Side-chain swaps in a minibinder against a Bacillus transglycosylase

The target was a transglycosylase from Bacillus, or possibly one domain of it.

Target sequence: MRKRTIVTCDKCSGSFVFKPLKRKLSDGIEMHYIKCRHCYKETVSYYIDGNIRQQIKANEVKRKGLQKRMVNAESKEEIESYVEQINKLSEDVGVQMDQLKVRIEKRGED

Starting binder sequence: QISPKNLVMAETAVDTAKKVIIEAKKKGRNVKLIAEVIMENMKEMEKKYGLGKEFEEEFKELL

Folding the sequences together gives this model.
């Protein structure tokens, strides 16, 4: 509990604990968001669909394997390679999430 | 203003790094070398995700 992240609302400037929420939309899409406890503004973090969810699960398995290799690594170059691979897993998902968010929000609705 | 997506992604990366350091300490591995690489990556994350220095400071306390 004490290690929760505190964020500042961009509408009312109030501080509150970062607590991820999710809501199901149509077509199997989930909206992940946060809600200000002071002014109740909802801010979308990202959307995910079935394909992105499958990629996230696959990435978790890959990341755990890379973590184990980092613990046992004997050179800086090995560690750098594992960190780079971990970063790429996140970046690839982030690109997919950005593309999905643009598609959903082009409807002109928040 | 902090992007909530970027905050979640950065928090995941920091938690991953902490788990590696903790396990490396338990096994008597080269924690200093691993920490050097992770600290360099944290600078990159700050540039990409707009994190405050709180995550970097939290990680340094682990070392």
């Amino acid at each position: 509990m004490r290690k929760r992240t505190i964020v500042t609302c961009d509408k009312c400037s109030g501080s509150f604990v970062f607590k991820p929420l999710k809501r199901k939309l149509s077509d199997g899409i989930e909206m992940h968001y946060i809600k200000c406890r002071h002014c109740y503004k909802e801010t979308v973090s990202y959307y995910i669909d079935g394909n992105i969810r499958q990629q996230i699960k696959a990435n978790e398995v890959k990341r755990k394997g890379l973590q184990k290799r980092m613990v046992n690594a004997e050179s800086k170059e090995e560690i750098e390679s594992y960190v780079e691979q971990i970063n790429k897993l996140s970046e690839d998902v982030g690109v997919q999430m950005d593309q999905l968010k643009v598609r959903i929000e082009k409807r002109g609705e928040d | 203003q902090i992007s909530p997506k970027n905050l979640v992604m950065a928090e995941t990366a920091v938690d991953t790094a902490k788990k590696v350091i903790i396990e490396a300490k338990k096994k008597g591995r080269n924690v200093k070398l691993i920490a050097e690489v992770i600290m360099e990556n944290m600078k990159e994350m700050e540039k990409k995700y707009g994190l405050g220095k709180e995550f970097e400071e939290e990680f340094k306390e682990l070392l």

All structures and binding outcomes described here were predicted by a model rather than measured.

The first candidate made the swap M9H in the binder's first helix, where methionine lay against target S90. Predicted binding was about the same, so the starting design remained the template. Histidine also met S90, apparently serving as well as methionine.

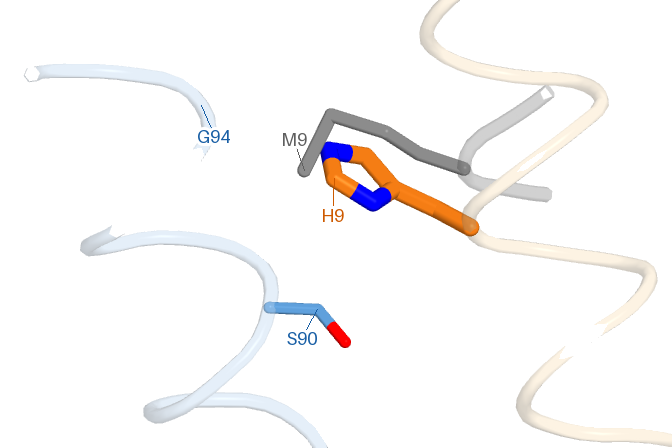
M9H near target S90 and G94, with the old side chain gray, the new one orange and target residues blue. These views use one predicted model apiece and draw its polar contacts as dashes; the discussion ignores those that don't recur across predictions.

The next candidate paired M9Q with E23D, at residues touching target S90 and V71, respectively. The modelled interface held steady. Glutamine hydrogen-bonded to the S90 backbone and the shorter aspartate still reached V71, so both contacts survived in some form.

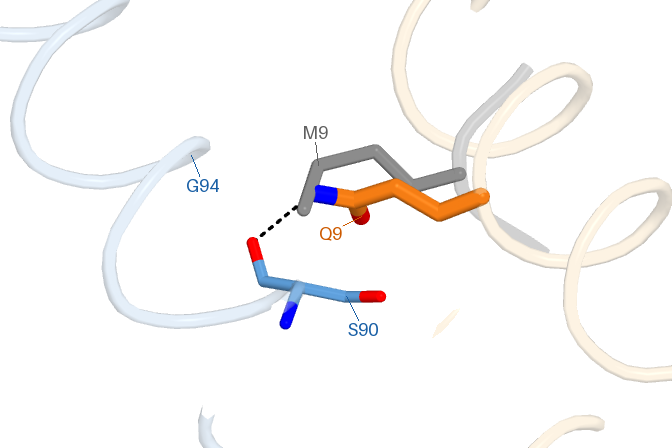
M9Q beside target S90 and G94.

In the second helix, I34P replaced an isoleucine resting on target I79. By the model, binding was about as likely as before. Proline often strains a helix, but here it kept the I79 contact, perhaps because it sat near the helix's start.

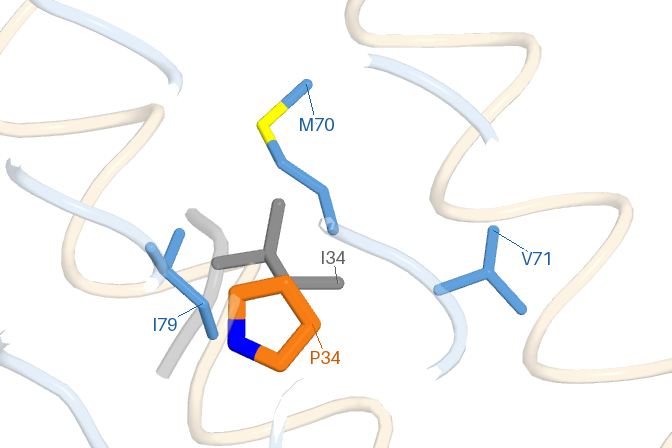
I34P among target M70, V71 and I79.

A13I enlarged a first-helix alanine that had no stable contact with the target. The swap was predicted to strengthen binding greatly, and this candidate became the template. Isoleucine only grazed target N87 and S90, but binder K19 now met target Q67 and binder Y49 met target E91. The larger hydrophobic side chain may have filled a gap and settled both helices against the target.

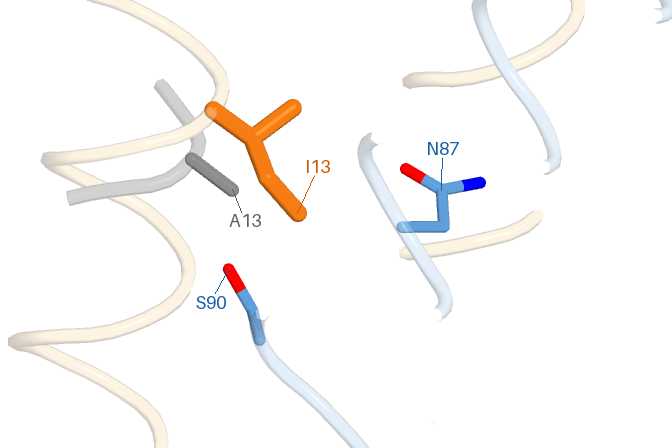
A13I near target N87 and S90.

L62V shortened a third-helix leucine that made no lasting target contact. The modelled interface improved, and the swap was carried forward. Valine also stayed clear of the target, although binder M45 gained contact with target N87. Any effect was presumably indirect, and the contacts did not reveal its cause.

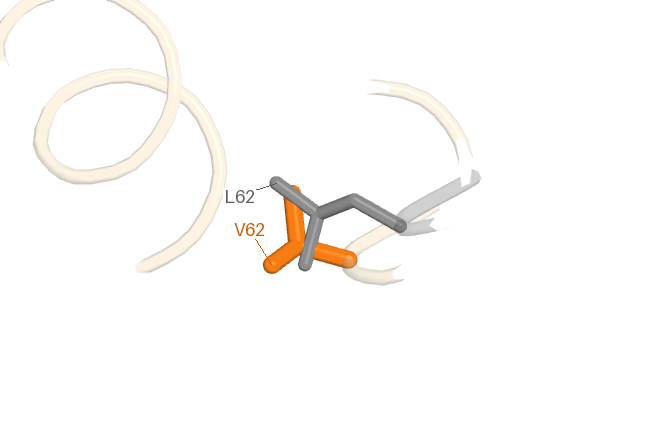
L62V, with no target residue close enough to draw.

At the binder's N-terminus, Q1N replaced a glutamine that brushed target T8. Predicted binding scarcely moved, and the template was retained. Asparagine formed a hydrogen bond to T8, which may have offered little over bonding to water.

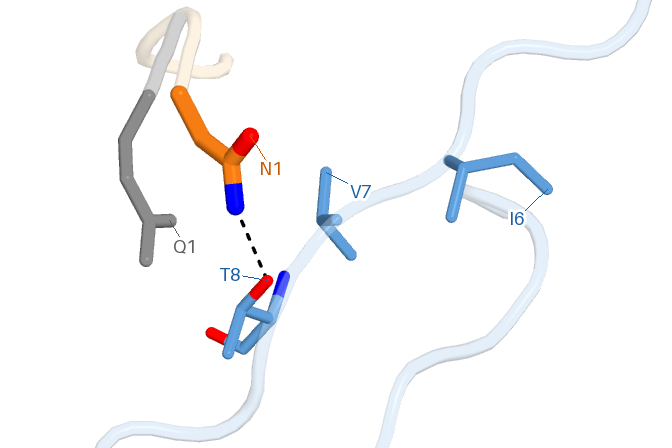
Q1N beside target I6, V7 and T8.

S3N altered a nearby loop serine without a steady partner on the target. The model found this candidate about equally likely to bind. Asparagine found no partner either, and the loss of binder M45's contact with target N87 seemed to cost little.

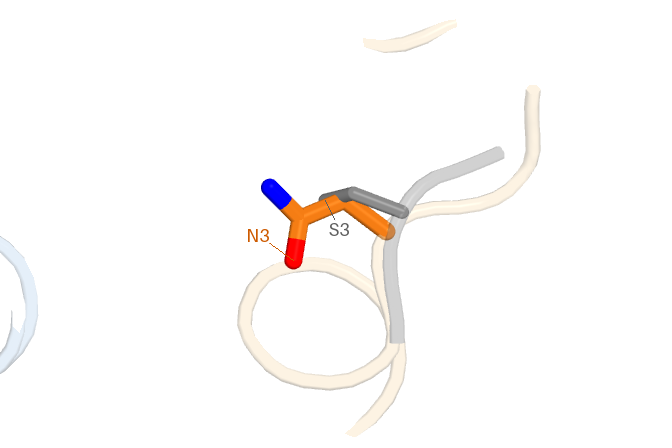
S3N, with no target residue near enough to show.

Q1S was combined with N41Y. Binder Q1 had lightly touched target T8, while N41, in the second helix, lay against target V83 and hydrogen-bonded to N87. The pair was predicted to weaken binding and was dropped. Serine lost T8; tyrosine kept both partners, but binder P4, T16 and L33 parted from target F18, R63 and K76, respectively. The bulky ring may have shifted the binder, though the two swaps could not be judged separately.

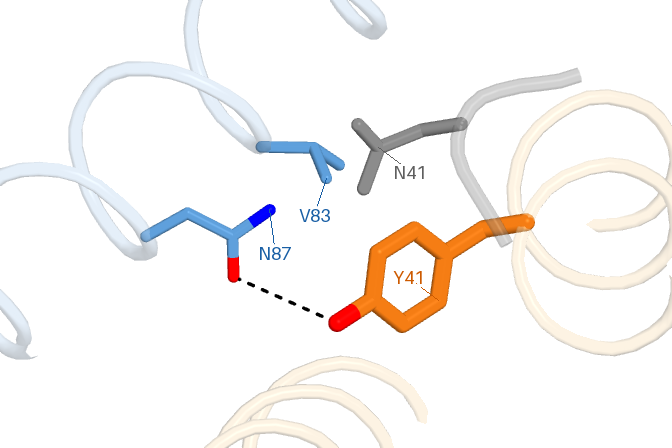
N41Y against target V83 and N87.

V14E put a charge in place of a first-helix valine that just reached target R2. The modelled interface deteriorated sharply, and valine stayed. Despite its complementary charge, glutamate made no stable target contact, and binder E11 and D15 lost their contact and salt bridge, respectively, with R2. Valine may have supported local packing that held these neighbors in place.

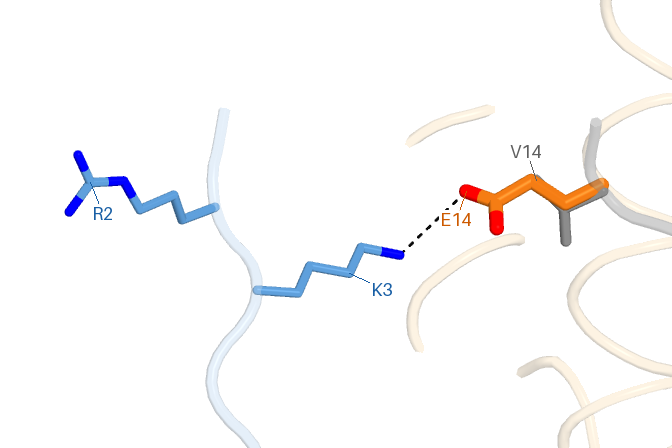
V14E near target R2 and K3.

L33E replaced a second-helix leucine lying across target S75, K76 and I79. Predicted binding was essentially unchanged. Glutamate kept only K76, which lost its salt bridge to binder E40. Binder R29 traded its hydrogen bond with target N72 for bonds to the backbone of V71 and A73, possibly compensating.

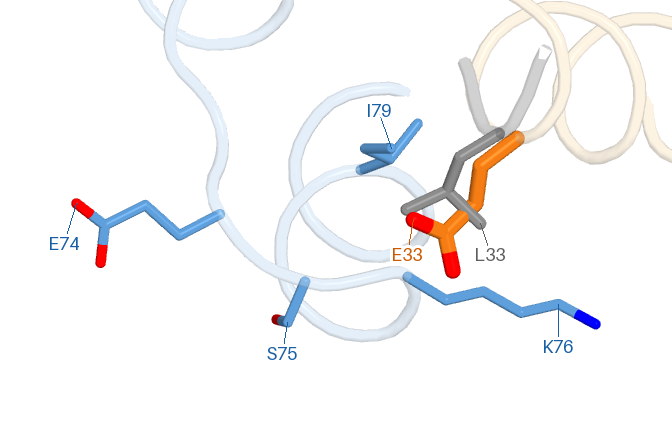
L33E beside target E74, S75, K76 and I79.

E11Y exchanged a first-helix glutamate that leaned on target R2. This candidate was neither more nor less likely to bind, by the model. Tyrosine retained R2 and hydrogen-bonded to target T5, suggesting that a negative charge was dispensable here.

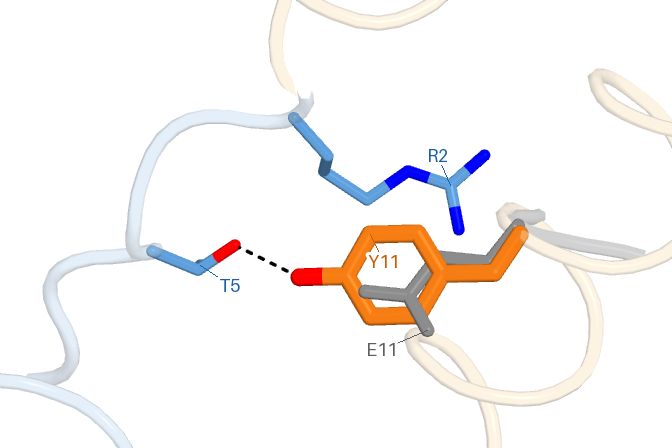
E11Y with target R2 and T5.

In the second helix, M45L changed a methionine in contact with target N87. The modelled interface fared about the same. Leucine only skimmed N87 and binder Y49 let go of target E91, but binder I13 settled against N87, perhaps offsetting the losses.

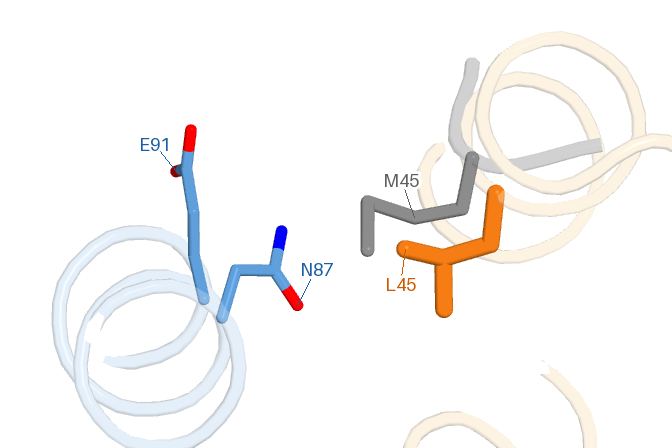
M45L near target N87 and E91.

R29G removed a loop side chain that touched target V71 and N72 and hydrogen-bonded to the latter. Predicted binding held level. Glycine kept just a glancing contact with V71, so the arginine's interactions apparently contributed little overall.

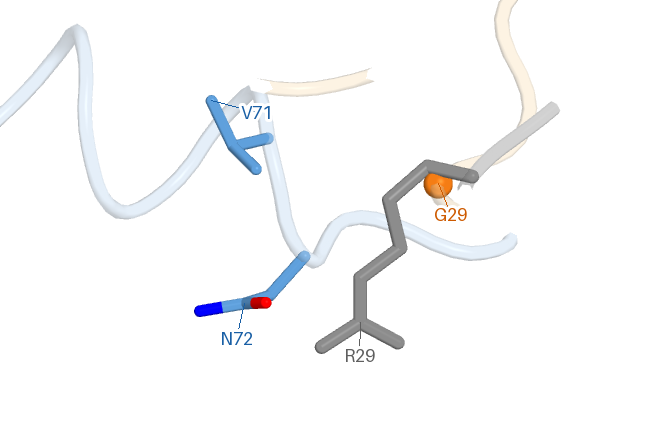
R29G beside target V71 and N72.

K27L replaced a lysine late in the first helix that faintly contacted target V71 and N72. The model gave a similar likelihood of binding. Leucine merely brushed V71, probably burying too little surface to matter.

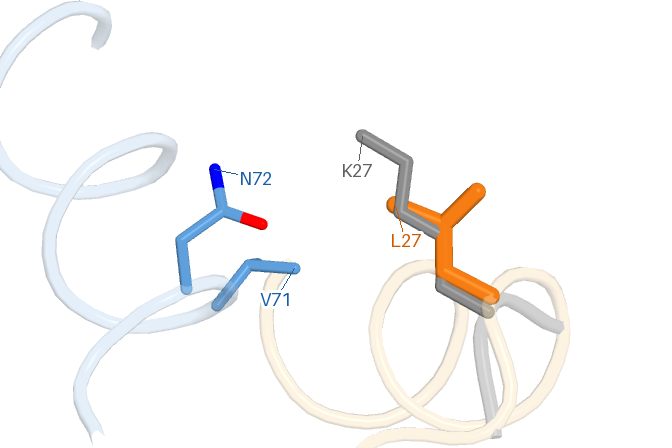
K27L near target V71 and N72.

Q1R came with the first-helix swap A24L, at residues that had grazed target T8 and V71, respectively. By the model, this candidate was less likely to bind, and it was set aside. Arginine lost T8, while leucine pressed against V71 and binder R29 shifted from target N72 to the V71 backbone. Crowding there, the loosened terminus, or both could have been responsible.

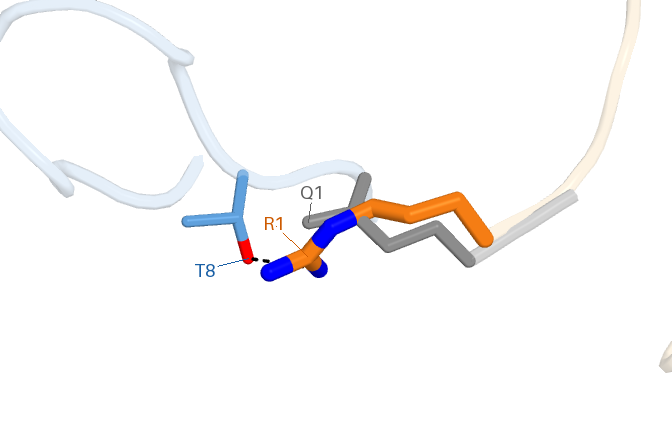
Q1R near target T8.

V20M lengthened a first-helix valine seated against target Q67 and M70. The swap was predicted to weaken binding severely and was not kept. Methionine touched the same residues, but binder T12, I34 and I38 lost target R63, I79 and M70, respectively. The longer side chain likely overfilled a snug site and pushed both helices outward.

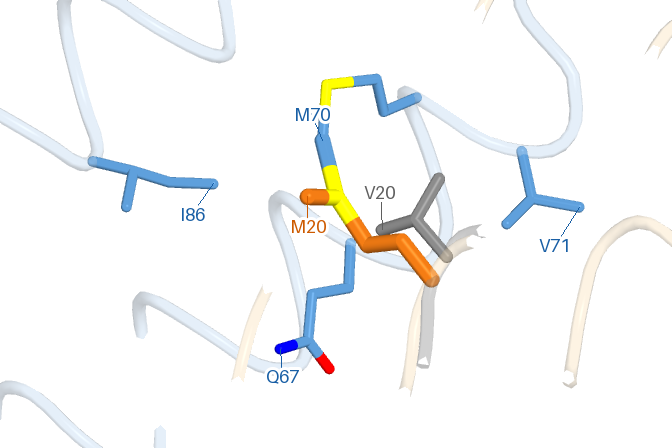
V20M among target Q67, M70, V71 and I86.

P4Q changed the proline opening the first helix, which rested on target F18 and S45. The modelled interface neither improved nor deteriorated. Glutamine kept both, reached target Y46 and hydrogen-bonded to S45, gains perhaps balanced by the loss of proline's rigidity.

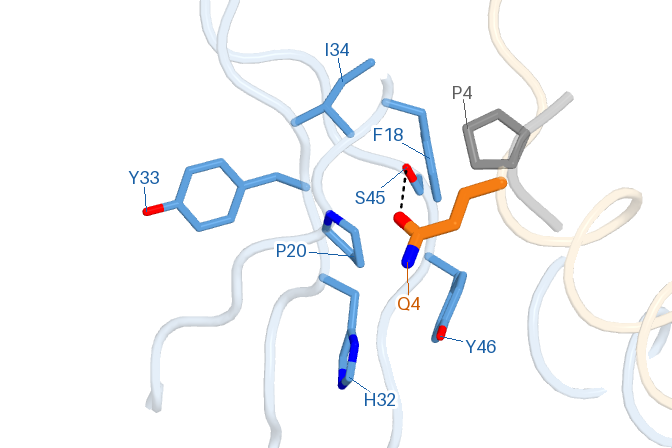
P4Q with target residues including F18, S45 and Y46.

Q1N was then paired with M9L, where glutamine had brushed target T8 and methionine had touched target S90. The modelled interface improved, and both swaps entered the template. Asparagine hydrogen-bonded to the T8 backbone. Leucine spread over target S90, V93 and G94 and bonded to S90 through its own backbone. Since Q1N alone had made no clear difference, leucine's fit against this target helix was the likelier cause, though the two may have cooperated.

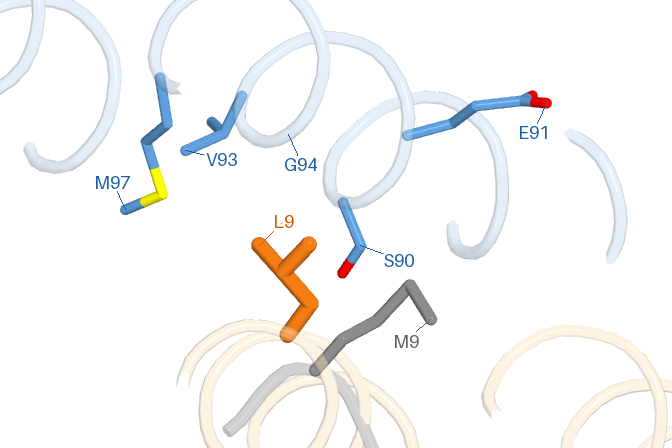
M9L beside target S90, E91, V93, G94 and M97.

V8F and A17H enlarged two first-helix residues, a valine touching target Y46 and an alanine with no steady target contact. Predicted binding stayed about the same, and neither swap was adopted. Phenylalanine reached target Y46, I56 and M97, and histidine met target V83. Lost packing of binder N1 on target T8 and binder T16 on target I86 may have cancelled the gains.

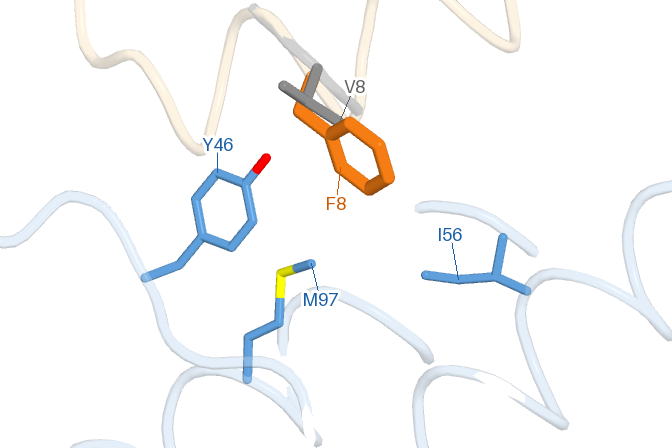
V8F among target Y46, I56 and M97.

The best design carried Q1N, M9L, A13I and L62V and was, by the model, far more likely to bind than the starting design.

Final binder sequence: NISPKNLVLAETIVDTAKKVIIEAKKKGRNVKLIAEVIMENMKEMEKKYGLGKEFEEEFKEVL

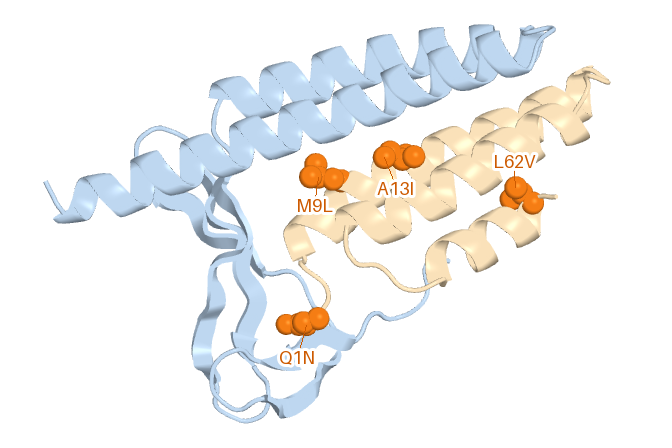
The final complex, with the target pale blue, the binder pale orange and side chains that differ from the start as orange spheres.

The predictions favored well-sized aliphatic side chains along the binder's first helix: isoleucine at 13 against target I86, N87 and S90, probably leucine at 9 against target S90, V93 and G94, and compact valine at 20 against target Q67 and M70. Valine was also preferred at 14 and 62, apparently for indirect reasons. Around these, the best design used asparagines at 1 and 41 to hydrogen-bond with target T8 and N87. Binder K5, D15 and K48 formed salt bridges with target D98, R2 and E91, respectively, although these positions were never varied.

The predictions most strongly disfavored a long methionine at binder position 20 and a charged glutamate at 14. Extra bulk at 24 or 41 was suspect, but each came with a swap at position 1 that lost target T8. Binder positions 3, 4, 11, 27, 29, 33, 34 and 45 tolerated the swaps tried, and added contacts or hydrogen bonds did not by themselves ensure stronger predicted binding.